Student: The target is a DUF7683 domain-containing protein from a Pyrinomonadaceae bacterium.

Target sequence: MSNSQITETISATPGVALVERVMTVFDNETERLVTEYPLDSFDLKDFKHQFAVTDDDDPLMYNVYPVAPKDGGFVSKYLNGEVVFDFDKNAYFIECYDAG

Starting minibinder: SLEERYRELQRRRRELRRLSRPIQKLLRRLVRRAIKHRAGADNDEAAAKFERVLDKLEAALAAVAGGADEEAIEAIVN

Computed backbone of the complex, before any changes:
Amino acid sequence: MSNSQITETISATPGVALVERVMTVFDNETERLVTEYPLDSFDLKDFKHQFAVTDDDDPLMYNVYPVAPKDGGFVSKYLNGEVVFDFDKNAYFIECYDAG
Amino acid sequence: SLEERYRELQRRRRELRRLSRPIQKLLRRLVRRAIKHRAGADNDEAAAKFERVLDKLEAALAAVAGGADEEAIEAIVN
């Protein structure tokens, strides 16, 4: 009886809860960060598949990954608001910040 | 190769723990610039730009590991 609630605690998603997953917007001309968007309901497995991330090098997808035009539709599903991509003006990246 | 160097510097960056958010942002500025020039590295000019960014990234990583403050890191990044 005493362990039924602890099962939920044991099944918590370790490691993922300690990071912030974002898409950053980088101005191609100035080479500066314009803004960043949180990736809502980030799914590590789906992102690793889309961006061809291998477990050899980056099992938790902590590196910075460019968003190519072919990736825009996939990433859009995880953005809270509508983002209009302009790849001539900006570069977009999937990034991971250590939340502490 | 420059590609192998890039991957090694990224591994070194990941091994640095408990970095403040400002220092993380400064290092990521260099990483984003590196990725931009990496895409065009077939071109001699782009390869030279990529290498110069990797030189800066290496210097910044060494300074972070040595305990440099945000102002010192920003000077390397700029």
């Amino acid at each position: 009886m005493s362990n039924s609630q602890i099962t939920e605690t044991i099944s918590a998603t370790p490691g993922v809860a300690l990071v912030e997953r974002v898409m950053t917007v980088f101005d191609n001309e100035t080479e500066r960060l314009v803004t960043e968007y949180p990736l809502d309901s980030f799914d590590l497995k789906d992102f690793k598949h889309q961006f061809a991330v291998t477990d050899d090098d980056d099992p938790l997808m902590y590196n910075v990954y460019p968003v190519a035009p072919k990736d825009g539709g996939f990433v859009s599903k995880y953005l809270n608001g509508e983002v209009v991509f302009d790849f001539d003006k900006n570069a977009y990246f999937i990034e991971c910040y250590d939340a502490g | 190769s420059l590609e192998e160097r890039y991957r090694e510097l990224q591994r070194r960056r990941r091994e640095l723990r408990r970095l403040s958010r400002p220092i993380q942002k400064l290092l990521r500025r260099l990483v984003r610039r590196a990725i931009k020039h990496r895409a065009g590295a077939d071109n001699d000019e782009a390869a030279a730009k990529f290498e110069r960014v990797l030189d800066k990234l290496e210097a910044a990583l060494a300074a972070v590991a040595g305990g440099a403050d945000e102002e010192a890191i920003e000077a390397i990044v700029n």

Tutor: Every structure and binding outcome here is computed rather than measured.

Student: Compare the Tyr6Ala + Arg14Leu candidate with the starting design: which is predicted to bind more tightly?

Tutor: The starting design, which remains the running best. Both positions are in the binder's first helix. Tyr6 only grazes the target's Val64, but Arg14 hydrogen-bonds to the Asp57 backbone and to Asn63, and lies against Tyr62 and Asn63. The candidate cannot be placed reliably on the target. Leucine's side chain cannot form those hydrogen bonds, a plausible cause, though the two substitutions are not separated.

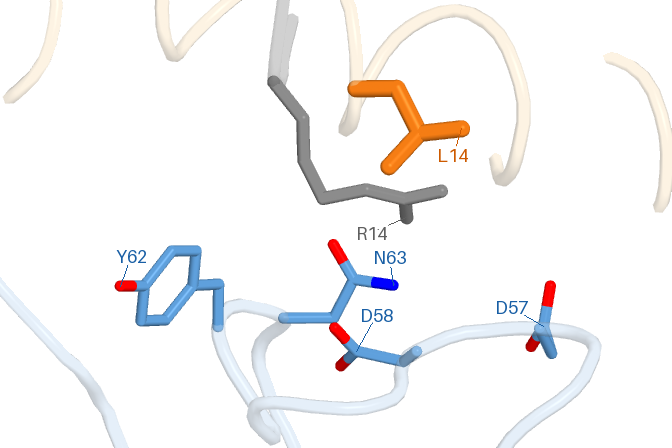
Arg14Leu near the target's Asp57, Asp58, Tyr62 and Asn63, with the old side chain gray, the new one orange and target residues blue. Each close-up shows one of several predicted models, with close polar atoms joined by dashes; the description keeps to bonds found in a majority of the models.

Student: Is Arg32Asn predicted to be worse at binding than the running best?

Tutor: Yes, worse, so Arg32 stays. From the binder's second helix, it rests against the target's Phe26 and Phe93 and forms a salt bridge with Glu95. With asparagine, no dependable binding arrangement emerges. A short, neutral side chain probably cannot both cover the aromatic rings and pair with the acid.

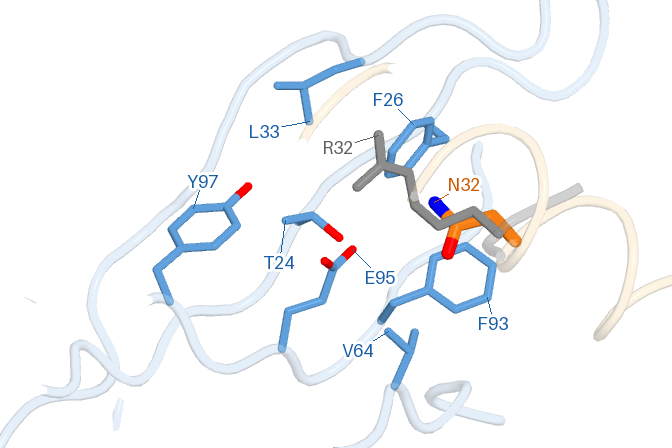
Arg32Asn, with target residues including Phe26, Phe93 and Glu95.

Student: Is predicted binding gained or reduced with Arg21His?

Tutor: Reduced, and the substitution is dropped. Arg21, early in the second helix, pairs with the target's Glu20 and leans on Tyr97. Again the candidate's placement is uncertain. Histidine is shorter and mostly uncharged, so it may be unable to fill either role.

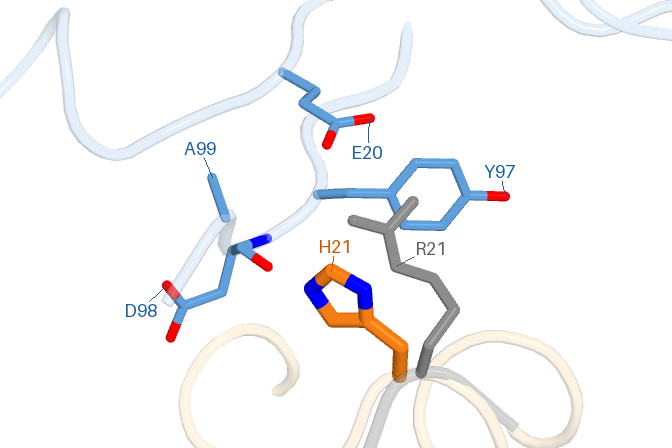
Arg21His laid onto the earlier design's pose, near the target's Glu20, Tyr97 and Asp98.

Student: Is the Gln24Met candidate expected to be a stronger binder?

Tutor: No, it should bind about as well, and Gln24 stays. In the second helix, glutamine hydrogen-bonds to the backbone of the target's Asp98, whereas methionine settles against Tyr97. Elsewhere, binder Arg29 comes to rest on target Arg32, and binder Arg21 loses its salt bridge with Glu20. The gains and losses may roughly cancel.

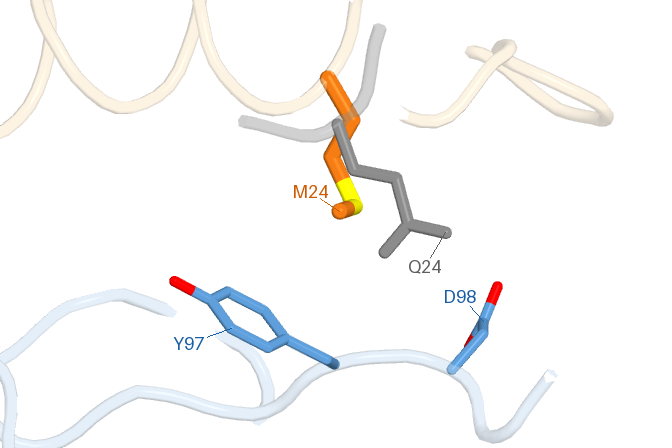
Gln24Met beside the target's Tyr97 and Asp98.

Student: Good or bad for predicted binding: Lys25Glu?

Tutor: Good, and it becomes the running best. Lys25, in the second helix, hardly reaches the target's Glu36 and Tyr97. Glutamate lies against target Leu33 and hydrogen-bonds to Tyr97, while binder Arg29 gains contact with target Arg32. A carboxylate is a good partner for a tyrosine hydroxyl, which may contribute.

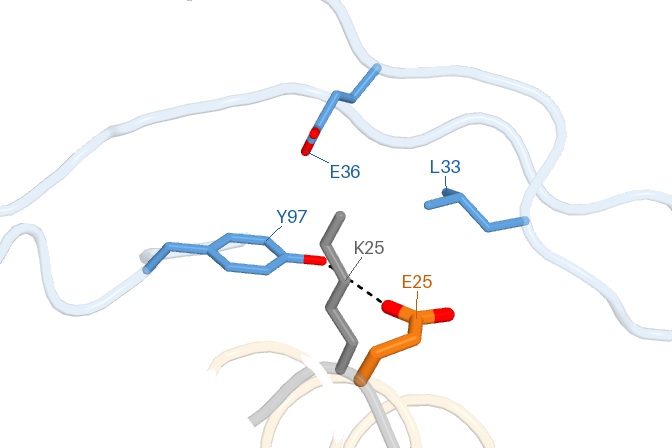
Lys25Glu with the target's Leu33, Glu36 and Tyr97.

Student: Which does the model have binding more tightly, Arg33Phe + His37Tyr or the running best?

Tutor: The candidate, so both substitutions carry forward. In the second helix, Arg33 forms a salt bridge with the target's Glu31. Phenylalanine gives that up but lies against both Glu31 and Phe26. His37 has no consistent partner, and tyrosine just brushes Glu31. Other contacts shift too: binder Gln24 gains packing against Tyr97 and Asp98, while Glu25 leaves target Leu33. Covering Phe26 may help, but neither substitution can take the credit alone.

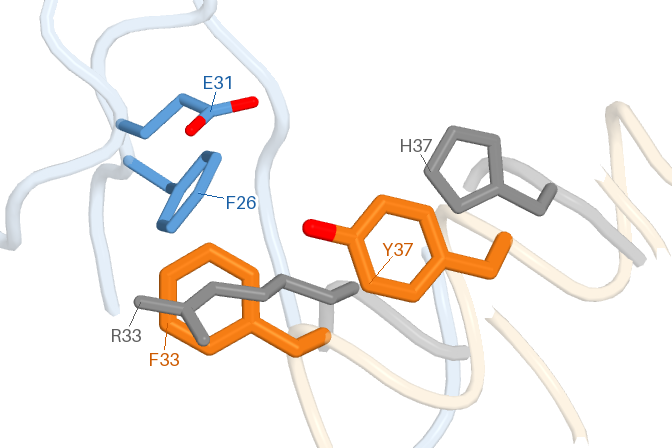
Arg33Phe + His37Tyr near the target's Phe26 and Glu31.

Student: Is Phe33Leu expected to bind worse than the running best?

Tutor: No, better, and it is kept. Leucine touches the same target residues, Phe26 and Glu31. Farther off, binder Arg14 regains contact with Asn63 and Arg28 regains a hydrogen bond to the Cys96 backbone, while Arg11 loses its salt bridge with Asp57. The smaller side chain may let the helix sit more comfortably, but the contacts give no clear explanation.

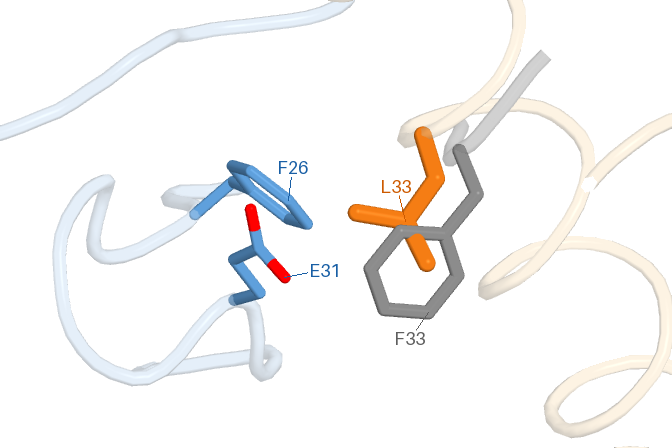
Phe33Leu beside the target's Phe26 and Glu31.

Student: Does Gln10His raise or reduce predicted binding?

Tutor: It reduces it, so Gln10 stays. In the first helix, glutamine only skims the target's Asn63 and Val64. Histidine hydrogen-bonds to Asp57 and Asn63, and the binder gains some contact with Asp98. However, binder Arg14 loses its hold on Asn63, and Arg21 its salt bridge with Glu20. Histidine may be competing with Arg14 for the same partner, so new bonds need not be a net gain.

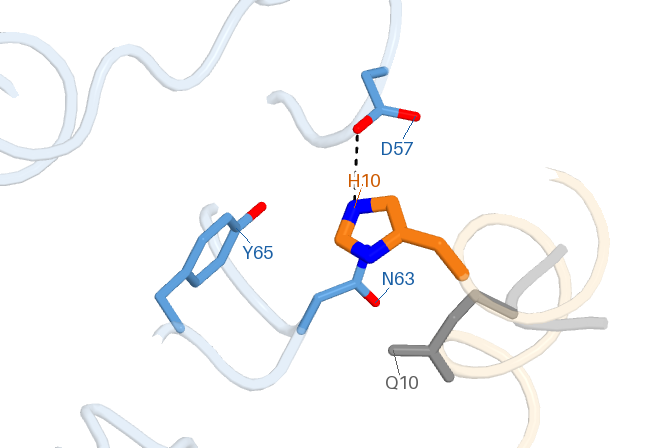
Gln10His, with the old binder laid onto the new pose, near the target's Asp57, Asn63 and Tyr65.

Student: Is Gln24Met + Leu33Phe predicted to be a stronger binder?

Tutor: No, a much weaker one, and neither is kept. Gln24 lies on the target's Tyr97 and bonds to the Asp98 backbone, whereas methionine now scarcely touches Asp98. Phe33 contacts Glu31 but misses Phe26, and binder Lys36 loses its hydrogen bond to the Asn28 backbone. Methionine was neutral earlier and phenylalanine already trailed leucine, so the large drop may reflect their combination in this design.

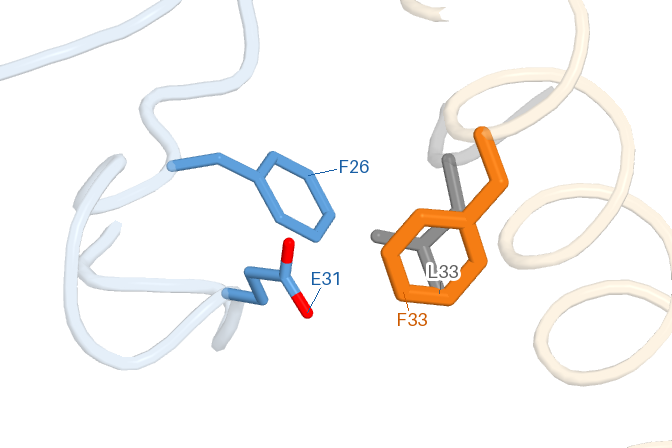
Leu33Phe near the target's Phe26 and Glu31.

Student: Is Gln24Glu good or bad for modelled binding?

Tutor: Neither, and the running best is unchanged. Glutamate still rests on the target's Tyr97 but lacks the amide that can donate a hydrogen bond to the Asp98 backbone. As with Gln24Met alone, that bond seems dispensable when the side chain lies against Tyr97.

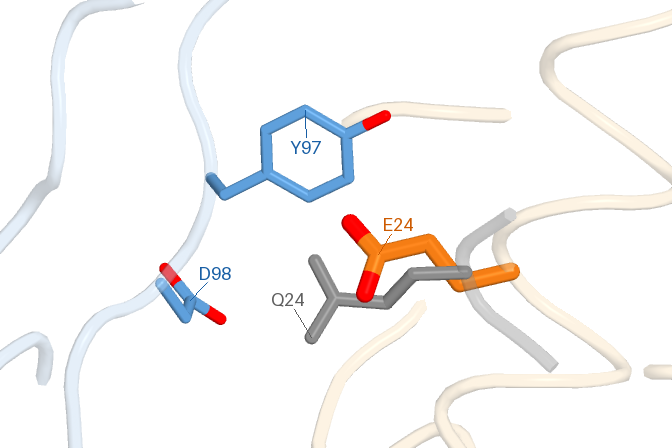
Gln24Glu beside the target's Tyr97 and Asp98.

Student: Compare Arg28Tyr + Lys36Leu with the running best: which is predicted to hold the target more tightly?

Tutor: The running best, which stays. Both positions are in the second helix. Tyrosine keeps Arg28's contacts with the target's Cys96 backbone and Tyr97 and adds Val64, but loses the salt bridge with Glu95. Leucine exchanges Lys36's hydrogen bond to Asn28 and salt bridge with Glu31 for packing against Phe26, Ala91 and Phe93. The added packing does not pay off, and either substitution could be responsible.

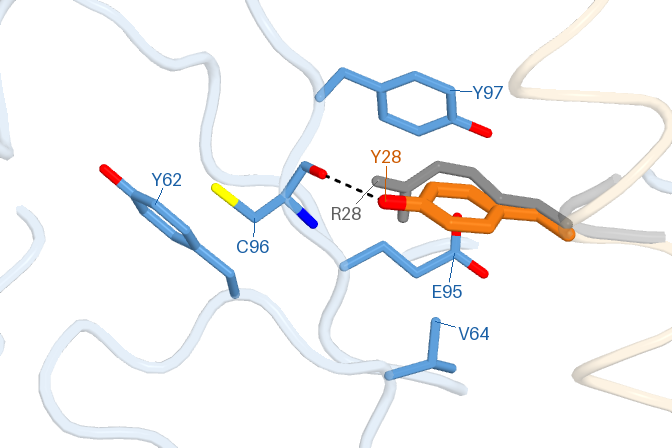
Arg28Tyr among the target's Tyr62, Val64, Glu95, Cys96 and Tyr97.

Student: Is Arg13His + Leu33Glu computed to be worse at binding?

Tutor: Yes, far worse, so both are dropped. Arg13, in the first helix, only grazes the target's Tyr62, Asn63 and Val64, and histidine makes no lasting contact. Glu33 abandons Phe26 and puts a negative charge beside target Glu31. Nearby, binder Lys36 and Tyr37 lose their hydrogen bonds to Asn28 and Glu31 respectively. Repulsion is a likely contributor, though position 13 changes too.

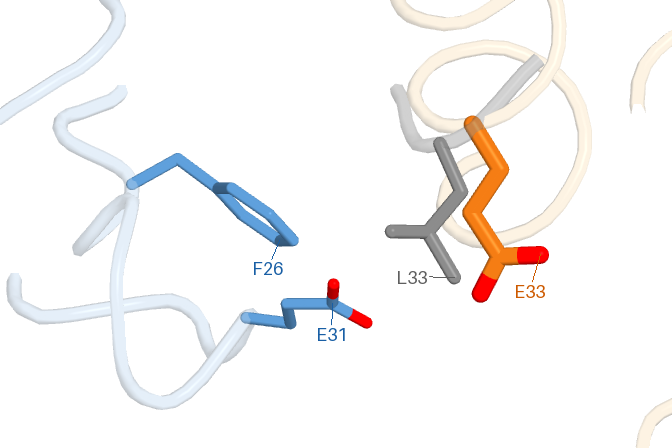
Leu33Glu near the target's Phe26 and Glu31.

Student: Is predicted binding gained or reduced with Arg13Glu + Leu33Ala?

Tutor: Reduced, and neither is kept. Neither new side chain holds a steady contact, so leucine's packing on the target's Phe26 and Glu31 vanishes. Binder Gln24 also loses its bond to Asp98. The smaller decline fits the idea that leaving a gap at 33 costs less than placing an acid there, but the different substitutions at 13 blur the comparison.

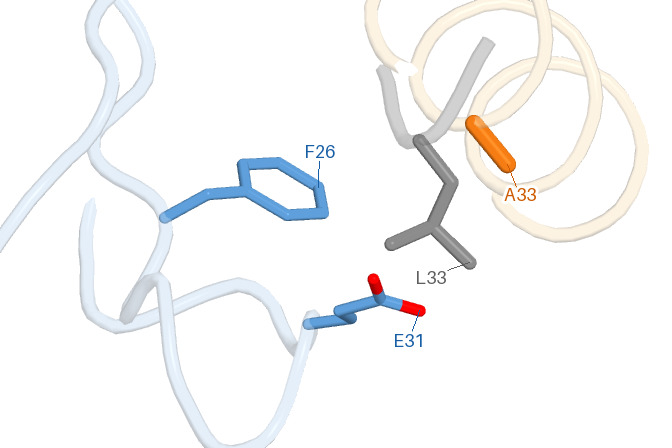
Leu33Ala near the target's Phe26 and Glu31.

Student: Is Arg28Ala expected to be a stronger binder?

Tutor: Yes, stronger, and it becomes the running best. Alanine gives up the salt bridge with the target's Glu95 and the hydrogen bond to the Cys96 backbone, keeping only contact with Tyr97. Binder Glu25 switches from hydrogen-bonding with Tyr97 to lying against it, and Gln10 meets Asn63. These contacts do not readily explain the gain. Perhaps a small residue eases crowding, which would also fit the setback involving Tyr28.

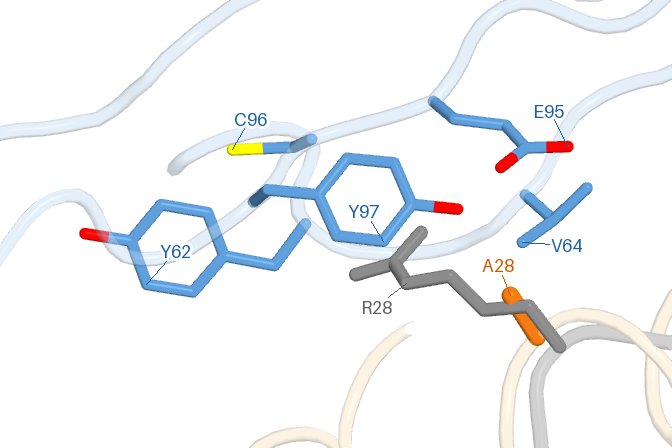
Arg28Ala among the target's Tyr62, Val64, Glu95, Cys96 and Tyr97.

Student: Good or bad for predicted binding: Arg18Gly + Lys36Phe?

Tutor: Good, and both carry forward. Position 18, in the loop between the binder's helices, bonds to the target's Asp98 through its backbone, which glycine preserves. Phe36 replaces lysine's polar bonds with packing across Phe26, Asn28 and Glu31. Binder Arg17, Arg32 and Tyr37 gain packing against Asp98, Glu95 and Glu31 respectively, though Arg32 loses a hydrogen bond to Tyr97. The broad ring may suit this surface, or glycine may relax the loop; their effects are not separated.

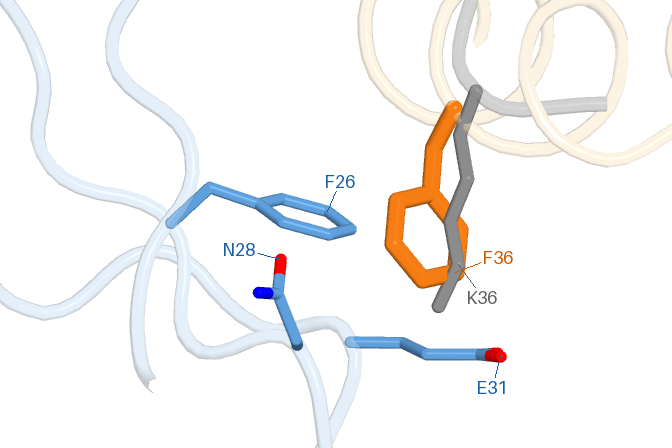
Lys36Phe beside the target's Phe26, Asn28 and Glu31.

Student: Which is predicted to bind more tightly, Glu25Leu or the running best?

Tutor: The running best, so Glu25 stays. Both side chains lie against the target's Tyr97, but with leucine, binder Arg17 loses its packing on Asp98. The local contacts leave the decline unexplained. Since glutamate outperforms both lysine and leucine, its negative charge may suit a spot surrounded by the binder's own arginines.

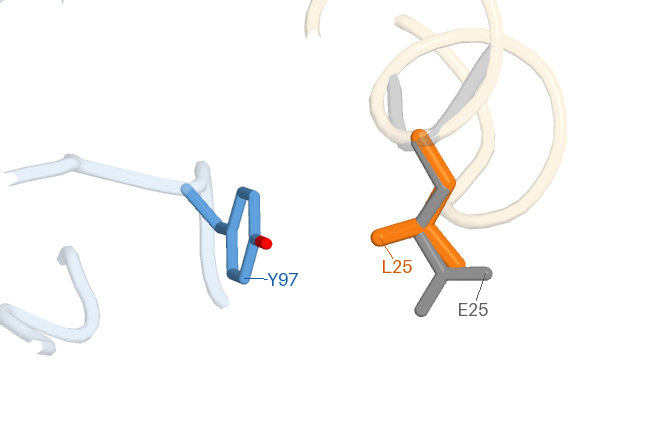
Glu25Leu beside the target's Tyr97.

Student: Which design is best overall?

Tutor: The one carrying Arg18Gly + Lys25Glu + Arg28Ala + Arg33Leu + Lys36Phe + His37Tyr. It is predicted to bind far better than the start, with a confidently modelled interface.

Final sequence: SLEERYRELQRRRRELRGLSRPIQELLARLVRLAIFYRAGADNDEAAAKFERVLDKLEAALAAVAGGADEEAIEAIVN

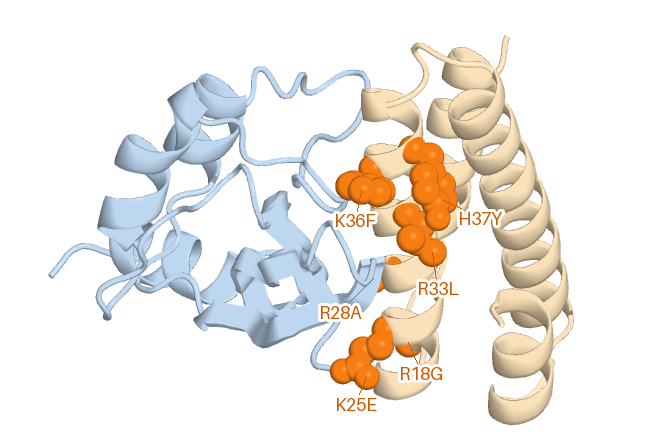
The whole final complex, with the target pale blue, the binder pale orange and side chains that differ from the start as orange spheres.

Student: What does this target want from a binder?

Tutor: The predictions favor long, positive side chains where acids border aromatic rings. Binder Arg21 spans the target's Glu20, Glu36 and Tyr97, and binder Arg32 spans Phe26, Phe93 and Glu95. Arg14 similarly engages the loop bearing Asp57, Asp58, Tyr62 and Asn63, although it is only replaced as part of a pair.

They also favor hydrophobic cover over the target's Phe26, from leucine at binder position 33 and probably phenylalanine at 36, with Tyr37 meeting Glu31. Binder Val31 rests on Val64, and Ile35 on Val64, Pro66 and Phe93, though neither is varied. Around the target's Tyr97, the preference is for alanine at binder position 28 and glutamate at 25, while 24 tolerates glutamine or glutamate.

The predictions argue against shortening the key arginines, placing histidine at 10 or leucine at 25, and probably against an acid or a tiny side chain at 33. Nor do they reward every extra bond: the design improves when binder Arg28 gives up its salt bridge.